A nanobody against bacterial glucose 1-dehydrogenase 1

The target was glucose 1-dehydrogenase 1, a bacterial enzyme, in a sequence that may cover only part of the protein.

Target sequence: MKRLEGKTAIVTGAAQGLGEAIAIRLAKEGCAGVTLADLQTEKAQAVAQGIEAESPWCKTLVVKCDVTSEADVIEMVQRHLQAFGKLDIMVANAGILIAHDITEFPADQWKRW

Starting nanobody (VHH), 122 residues: QVQLVESGGGSVQAGGSLRLSCAASGSISSIFYIGWYRQAPGKQRELVAAILLGVLTHYADFVKGRFTISRDNAKNTVYLQMNSLKPEDTAVYYCKAVTLSGRGGLGVAPYWGQGTQVTVSS

Predicted starting complex, target first:
Amino acid sequence: MKRLEGKTAIVTGAAQGLGEAIAIRLAKEGCAGVTLADLQTEKAQAVAQGIEAESPWCKTLVVKCDVTSEADVIEMVQRHLQAFGKLDIMVANAGILIAHDITEFPADQWKRW
Amino acid sequence: QVQLVESGGGSVQAGGSLRLSCAASGSISSIFYIGWYRQAPGKQRELVAAILLGVLTHYADFVKGRFTISRDNAKNTVYLQMNSLKPEDTAVYYCKAVTLSGRGGLGVAPYWGQGTQVTVSS
């Protein structure tokens, strides 16, 4: 059984660099859904295609998102929930992992990640 | 279901400082956006500063380094430190939070505080 089986995640900055690497790893660890959020949507779509090829259990969603925009952040979360029904993992900045399923994962557990 | 209570408003002379507090209670672990807004008489409500996705800070251009948003997770409180205040900063300041909805996270829900008055005199 994979560590993150059935979980869903949003990764910002996912078009390249650390965000891309994190999105790929989350899929390999069993995520059922990964949203790749970035301003560079063509690059994020290439990452998404590679994830689906390597990790066929994982469905992806690409969202154009300026993380400094309230409207973009709200829409990103709304689209993720519409696609996957829940949000377990939020990767908002390289090296920072915020809360999983809010009803089941207290905030103090995200420190162990 | 989130309740937001602002405090710390008041009157101050130009050049002075105030610290606003927004205390959050209820289903607060689902908050992914929290920010300060202001509305001056005859103007539209406008963003002042926000914490997005729990960690990212953003400021409106007019802030120009004068204000700082921060949070204290132990107290579930978000602050707006306001320095070098100008008469143009006179407004009602509101706290807004956006959460995952209570129906298993299938949507988002905004919540507003009732606001706190800031008055900056010449």

The site centred on a helical stretch of the target, where acidic Glu70 and polar Gln78 accompanied the hydrophobic Val73, Ile74, Met76, Val77 and Leu81. Around it lay loop residues Val67 to Ser69 and Gly85 to Leu87, and strand residues Met90 and Ala92. Numbering is sequential along each chain and follows no antibody scheme.

All structures and effects on binding were computed, and none was measured. Each variant was built on the best design so far, the baseline, and compared with it.

1. In the presence of p.Leu100Trp, predicted binding was sharply diminished. Leu100, in the binder's CDR3, had rested against the target's Leu81 and Ile102. With tryptophan the complex could not be modelled reliably, so there were no new contacts to read. The rigid indole may have been too large for a space that held leucine.

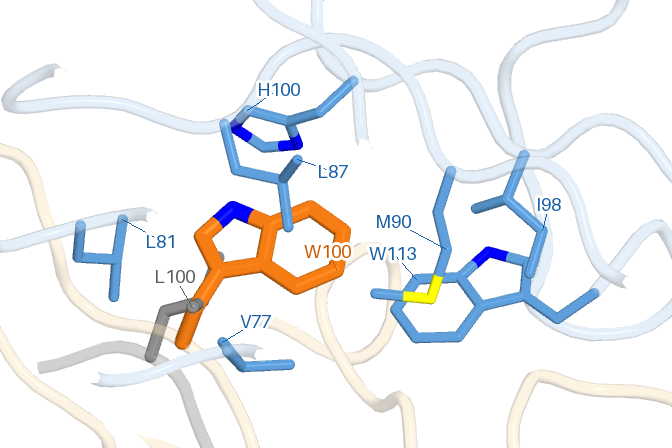
Close-up of p.Leu100Trp near target Val77, Leu81 and Leu87, with the old side chain gray, the new one orange and the target's residues blue. Throughout, dashed lines are the polar contacts of just the one model drawn; a bond that most other predictions lack is treated as absent in the text.

2. The call for p.His58Lys was that predicted binding went up. In CDR2, histidine had simply leaned on target Thr68, whereas lysine kept that contact and added a hydrogen bond to its backbone, plausibly thanks to its longer reach. The binder also shifted: its Leu53 gained target Val67, while its Leu52 left Thr68 and its Val55 left Ile96. The benefit could have come from either the bond or the repositioning. This variant became the baseline.

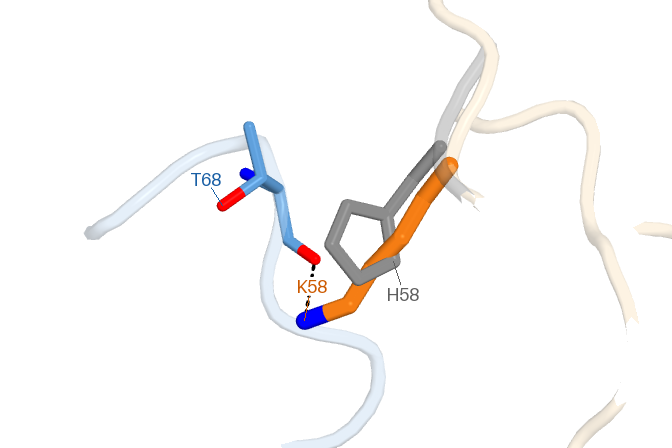
Close-up of p.His58Lys with target Thr68.

3. With p.Gly107Asp, modelled binding held about steady. The CDR3 glycine had only grazed target Leu81, and aspartate did little more, brushing Gln78 and Leu81. A shift in pose brought binder Leu52 onto Thr68 and binder Leu100 onto Ile102, to no net advantage. The position seemed peripheral enough to accept a charge, but the swap was not kept.

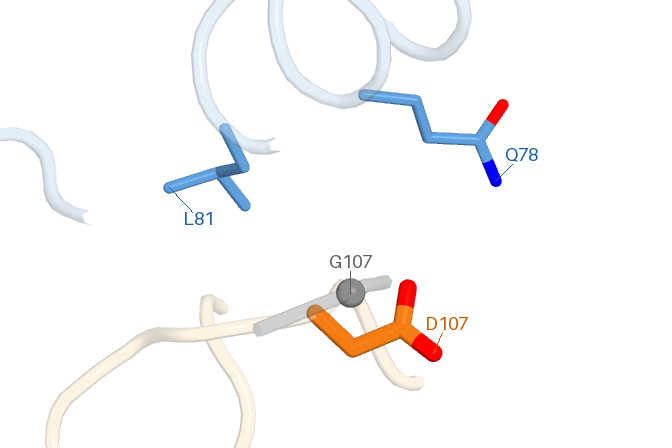
Close-up of p.Gly107Asp with target Gln78 and Leu81.

4. The predicted affinity of p.Phe32Met + p.Ser101Asn sank far below the baseline, and no dependable pose emerged. Phe32 in CDR1 had covered the target's Val73, Ile74 and Val77, while Ser101 in CDR3 had no stable contact. Trading a broad ring for a flexible chain on that hydrophobic face was the likelier cause, although neither swap was tested alone.

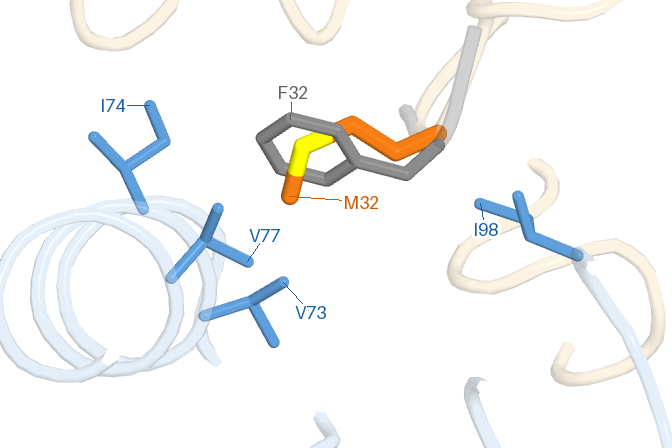
Close-up of p.Phe32Met with target Val73, Ile74 and Val77.

5. With p.Leu106Arg + p.Gly107Asn in place, computed binding appeared enhanced. In CDR3, Leu106 had lain against target Gly85, whereas arginine only skimmed Leu81 and Gly85. Asparagine brushed Leu81 as glycine had, and binder Leu52 regained target Thr68. These contacts hardly explained the gain. Polar side chains may have suited this edge of the interface, but neither swap could be credited separately. Both entered the baseline.

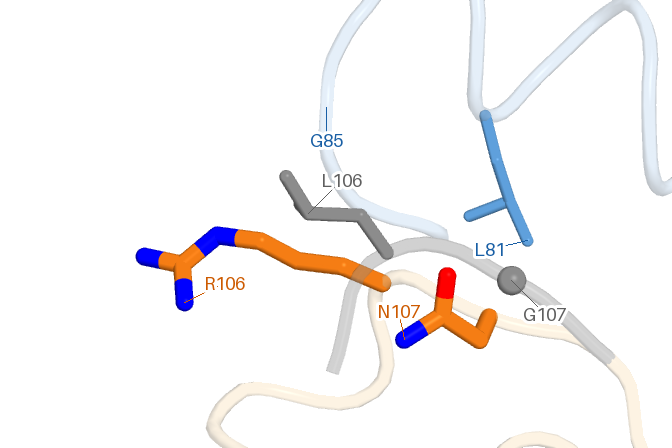
Close-up of p.Leu106Arg + p.Gly107Asn with target Leu81 and Gly85.

6. For p.Leu100Met, the prediction was flat. Binder Leu100 by now sat against target Leu87, and methionine extended that contact to Val77 and Leu81. As the pose moved, binder Arg106 settled on Gly85 and made a backbone hydrogen bond with Gln78, while binder Leu52 exchanged Thr68 for Val73. A flexible hydrophobic chain apparently fitted where tryptophan had not, yet the added contacts brought no advantage, and leucine stayed.

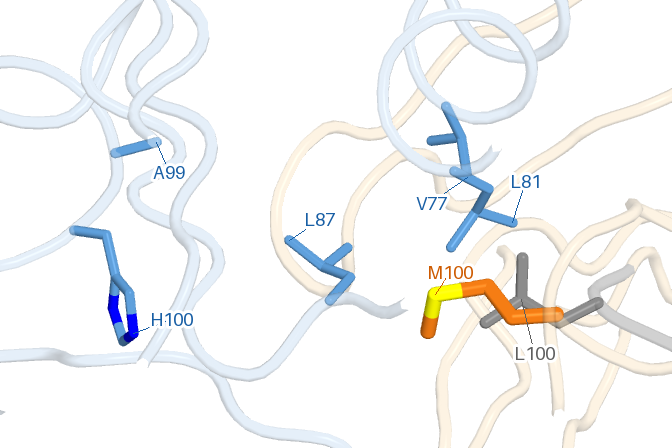
Close-up of p.Leu100Met with target Val77, Leu81 and Leu87.

7. Under p.Tyr33Asp + p.Leu53Val, modelled binding worsened severely, leaving no credible pose. Tyr33 in CDR1 had lain against target Glu70 and hydrogen-bonded to it, and Leu53 in CDR2 had reached Val67, Val73, Met90 and Ala92. Aspartate would put a negative charge near the glutamate, and the shorter valine might underfill the hydrophobic patch. Either or both could have been responsible.

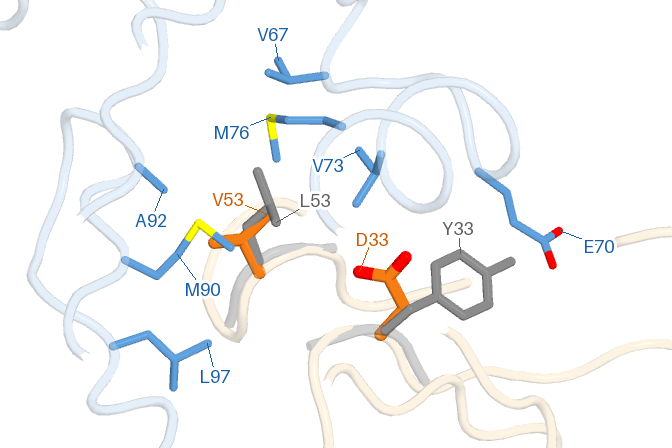
Close-up of p.Tyr33Asp + p.Leu53Val, laid onto the earlier design's pose, with target Val67, Glu70, Val73, Met90 and Ala92.

8. The p.Leu53Trp variant's expected affinity fell well below the baseline. Where leucine had nestled among the target's Val67, Val73, Met90 and Ala92, tryptophan gave no trustworthy complex. Since both side chains are hydrophobic, shape was the probable issue: a recess formed by loop, helix and strand may have had no room for a fused ring.

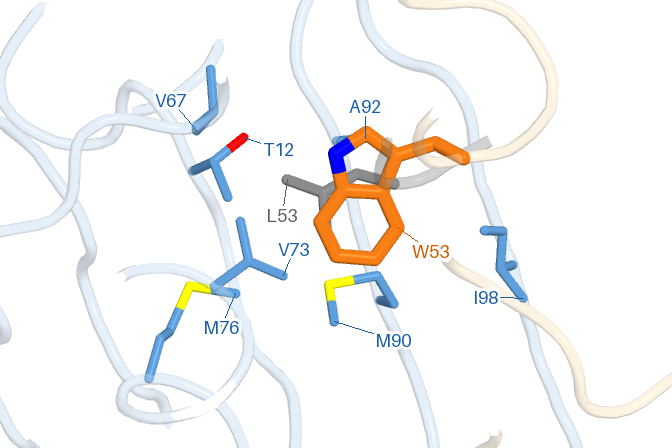
Close-up of p.Leu53Trp with target Val67, Val73, Met76, Met90 and Ala92.

9. In the presence of p.Val108Ser, predicted binding was greatly weakened. The CDR3 valine had sat against Val77 and Gln78 on the target helix, and with serine the binder could not be placed with confidence. A small hydroxyl side chain would cover that surface poorly, and losing the branched residue might also have altered the loop's shape.

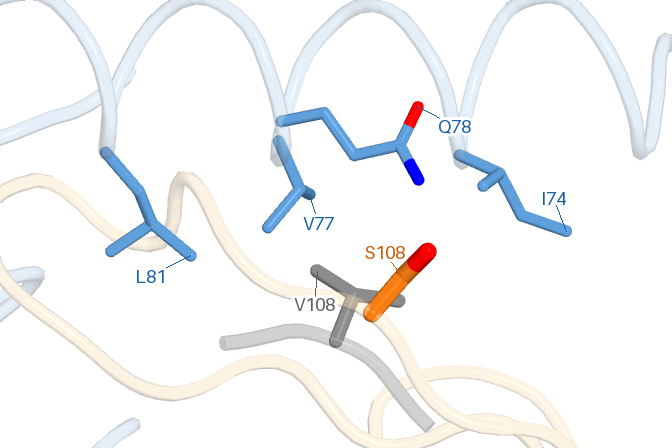
Close-up of p.Val108Ser, laid onto the earlier design's pose, with target Ile74, Val77, Gln78 and Leu81.

10. The call for p.Tyr33Ile was that modelled binding stayed flat. Isoleucine gave up the tyrosine's hydrogen bond to target Glu70 but still touched that residue and added Val73 and Ile74. Binder Leu52 also came against Glu70. Hydrophobic contact seemed to make up for the bond, so the hydroxyl was dispensable in this setting. The baseline kept tyrosine.

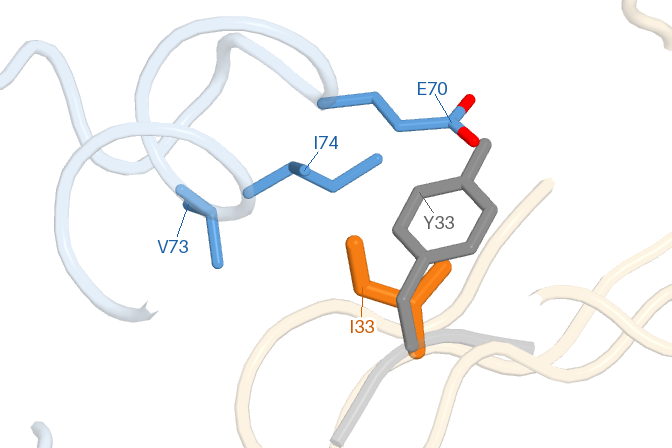
Close-up of p.Tyr33Ile with target Glu70, Val73 and Ile74.

11. With p.Leu52Lys, computed binding worsened greatly. The CDR2 leucine had contacted target Thr68, and lysine reached both Val67 and Thr68 but made no salt bridge to Glu70. Meanwhile binder Leu53 lost Val67, and binder Lys58 lost its hydrogen bond to the Thr68 backbone. The long, charged side chain probably disturbed its neighbours without finding a partner of its own.

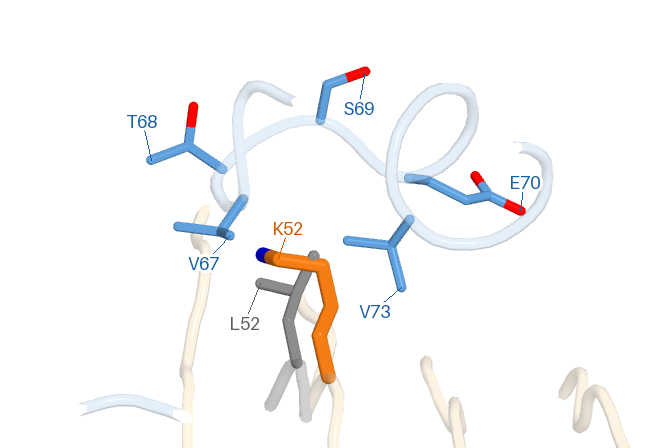
Close-up of p.Leu52Lys with target Val67, Thr68, Ser69, Glu70 and Val73.

12. The p.Gly105Leu variant's predicted affinity stayed level with the baseline. Like the glycine before it, leucine made only glancing contact with target Leu81. This part of CDR3 apparently had room for a side chain but little surface to bury it against, and the swap was not carried forward.

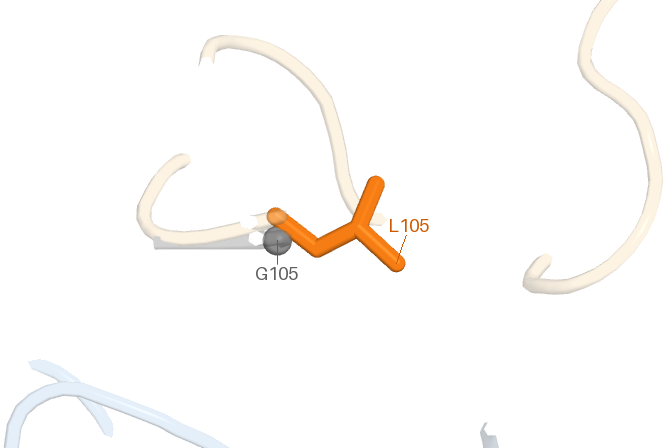
Close-up of p.Gly105Leu, with no target residue near enough to be drawn.

13. With p.Lys96Thr present, binding was predicted to be much poorer. Lys96, at the base of CDR3, had formed a salt bridge with target Glu70, and no reliable pose remained once it was replaced. Threonine has neither the charge nor the reach for that pairing, which suggested that the bridge helped to anchor the binder.

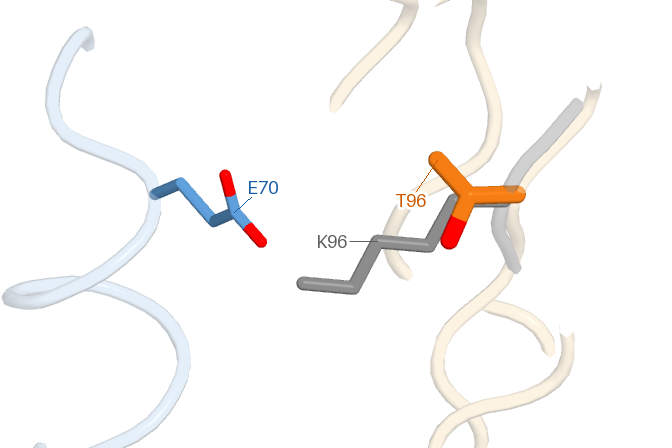
Close-up of p.Lys96Thr, laid onto the earlier design's pose, with target Glu70.

14. For p.Leu56Phe, predicted binding was up. In CDR2, leucine had touched target Val67, and phenylalanine spanned both Val67 and Ala92, while binder Leu52 gained Val73. The ring probably covered more of the hydrophobic surface between loop and strand. Binder Lys58 lost its hydrogen bond to the Thr68 backbone, so the gain did not depend on keeping that bond. This variant became the baseline.

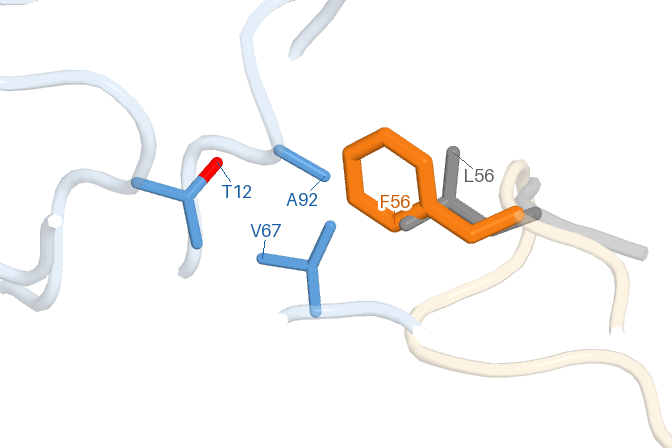
Close-up of p.Leu56Phe with target Thr12, Val67 and Ala92.

15. Under p.Leu52Trp, modelled binding worsened steeply. Tryptophan kept leucine's contacts with target Thr68, Ser69 and Val73, added Glu70 and hydrogen-bonded to the Val67 backbone. Binder Phe56 also gained Thr68, and binder Lys58 formed a salt bridge with Glu70. However, the binder's Tyr33 and framework Tyr37 both lost their hydrogen bonds to Glu70, and its Leu53 lost Met76. As with lysine here, the larger side chain seemed to win contacts at its neighbours' expense.

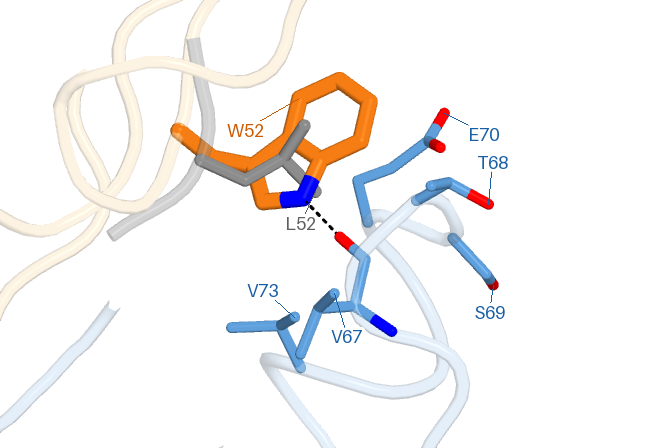
Close-up of p.Leu52Trp with target Val67, Thr68, Ser69, Glu70 and Val73.

16. The expected affinity of p.Arg106Ser remained about that of the baseline. The pose shifted, but serine skimmed the target's Leu81 and Gly85 just as arginine had. Neither the charge nor the length of arginine appeared necessary, which argued against a specific arginine interaction behind the gain in variant 5. Arginine was retained.

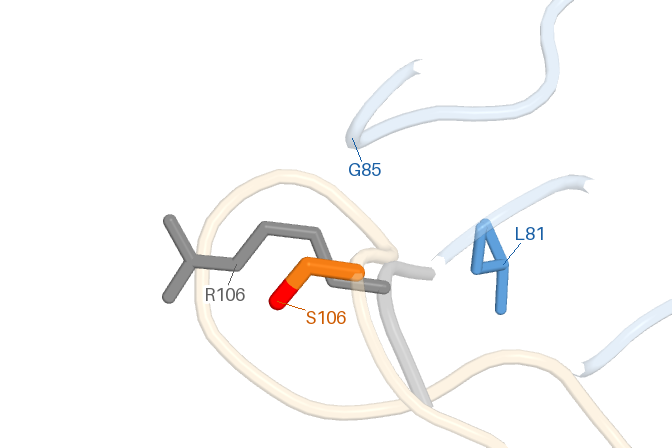
Close-up of p.Arg106Ser with target Leu81 and Gly85.

17. In the presence of p.Leu53Tyr + p.Leu100Val, predicted binding was far weaker. Binder Leu53 had contacted the target's Val67, Val73, Met76, Met90 and Ala92, whereas tyrosine held no stable contact. Valine at binder position 100 touched Leu81 instead of Leu87. In the shifted pose, binder Lys58 regained its bond to the Thr68 backbone, but binder Tyr33 lost its bond to Glu70, and binder Leu52 left Thr68 and Ser69. A poor fit for the ring would agree with variant 8, though valine may have contributed.

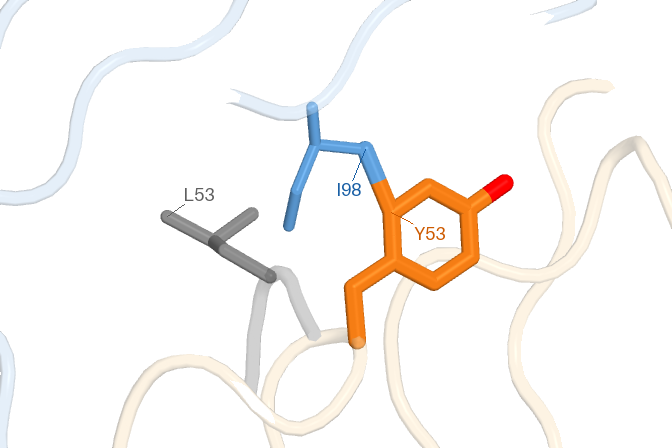
Close-up of p.Leu53Tyr, with the old binder laid onto the new pose and target Ile98 drawn.

The best design overall was variant 14, carrying p.Leu56Phe + p.His58Lys + p.Leu106Arg + p.Gly107Asn. Its predicted binding was far better than that of the starting nanobody, and its interface was modelled with confidence.

Final sequence: QVQLVESGGGSVQAGGSLRLSCAASGSISSIFYIGWYRQAPGKQRELVAAILLGVFTKYADFVKGRFTISRDNAKNTVYLQMNSLKPEDTAVYYCKAVTLSGRGGRNVAPYWGQGTQVTVSS

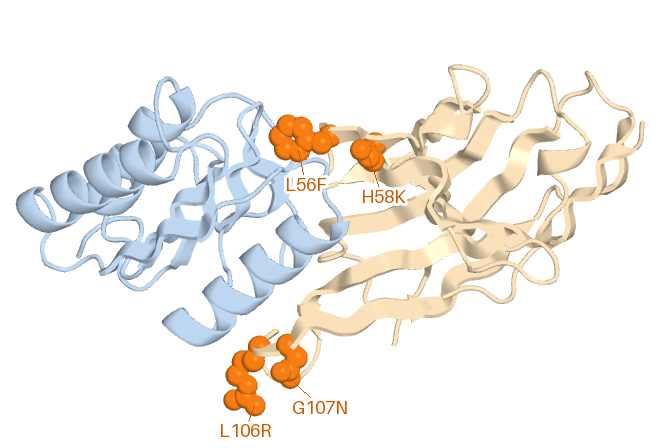
The whole final complex, with the target pale blue, the binder pale orange and the side chains that differ from the start as orange spheres.

For this target, the predictions favored hydrophobic cover of the helix together with a charged partner for Glu70. The binder's Phe32, Val98 and Val108 supplied that cover across target Val73, Ile74, Val77 and Gln78, and binder position 100 accepted leucine or methionine near Leu87. Target Glu70 paired with binder Lys96, supported by hydrogen bonds from Tyr37 and Tyr33, although isoleucine served about as well as the latter.

In CDR2, the predictions favored leucine at 52 against target Thr68, Ser69 and Val73, leucine at 53 in the recess by Met76, Met90 and Ala92, and phenylalanine at 56 over Val67 and Ala92. Lysine was preferred to histidine at 58, though its hydrogen bond did not persist. Binder positions 105 to 107 made little contact and tolerated varied side chains, with a polar pair at 106 and 107 preferred to the original one.

The swaps to avoid, by these predictions, were tryptophan at binder positions 52, 53 or 100, lysine at 52, serine at 108 and threonine at 96. Methionine at 32, aspartate at 33, and valine or tyrosine at 53 were also suspect, but were seen only alongside a second swap.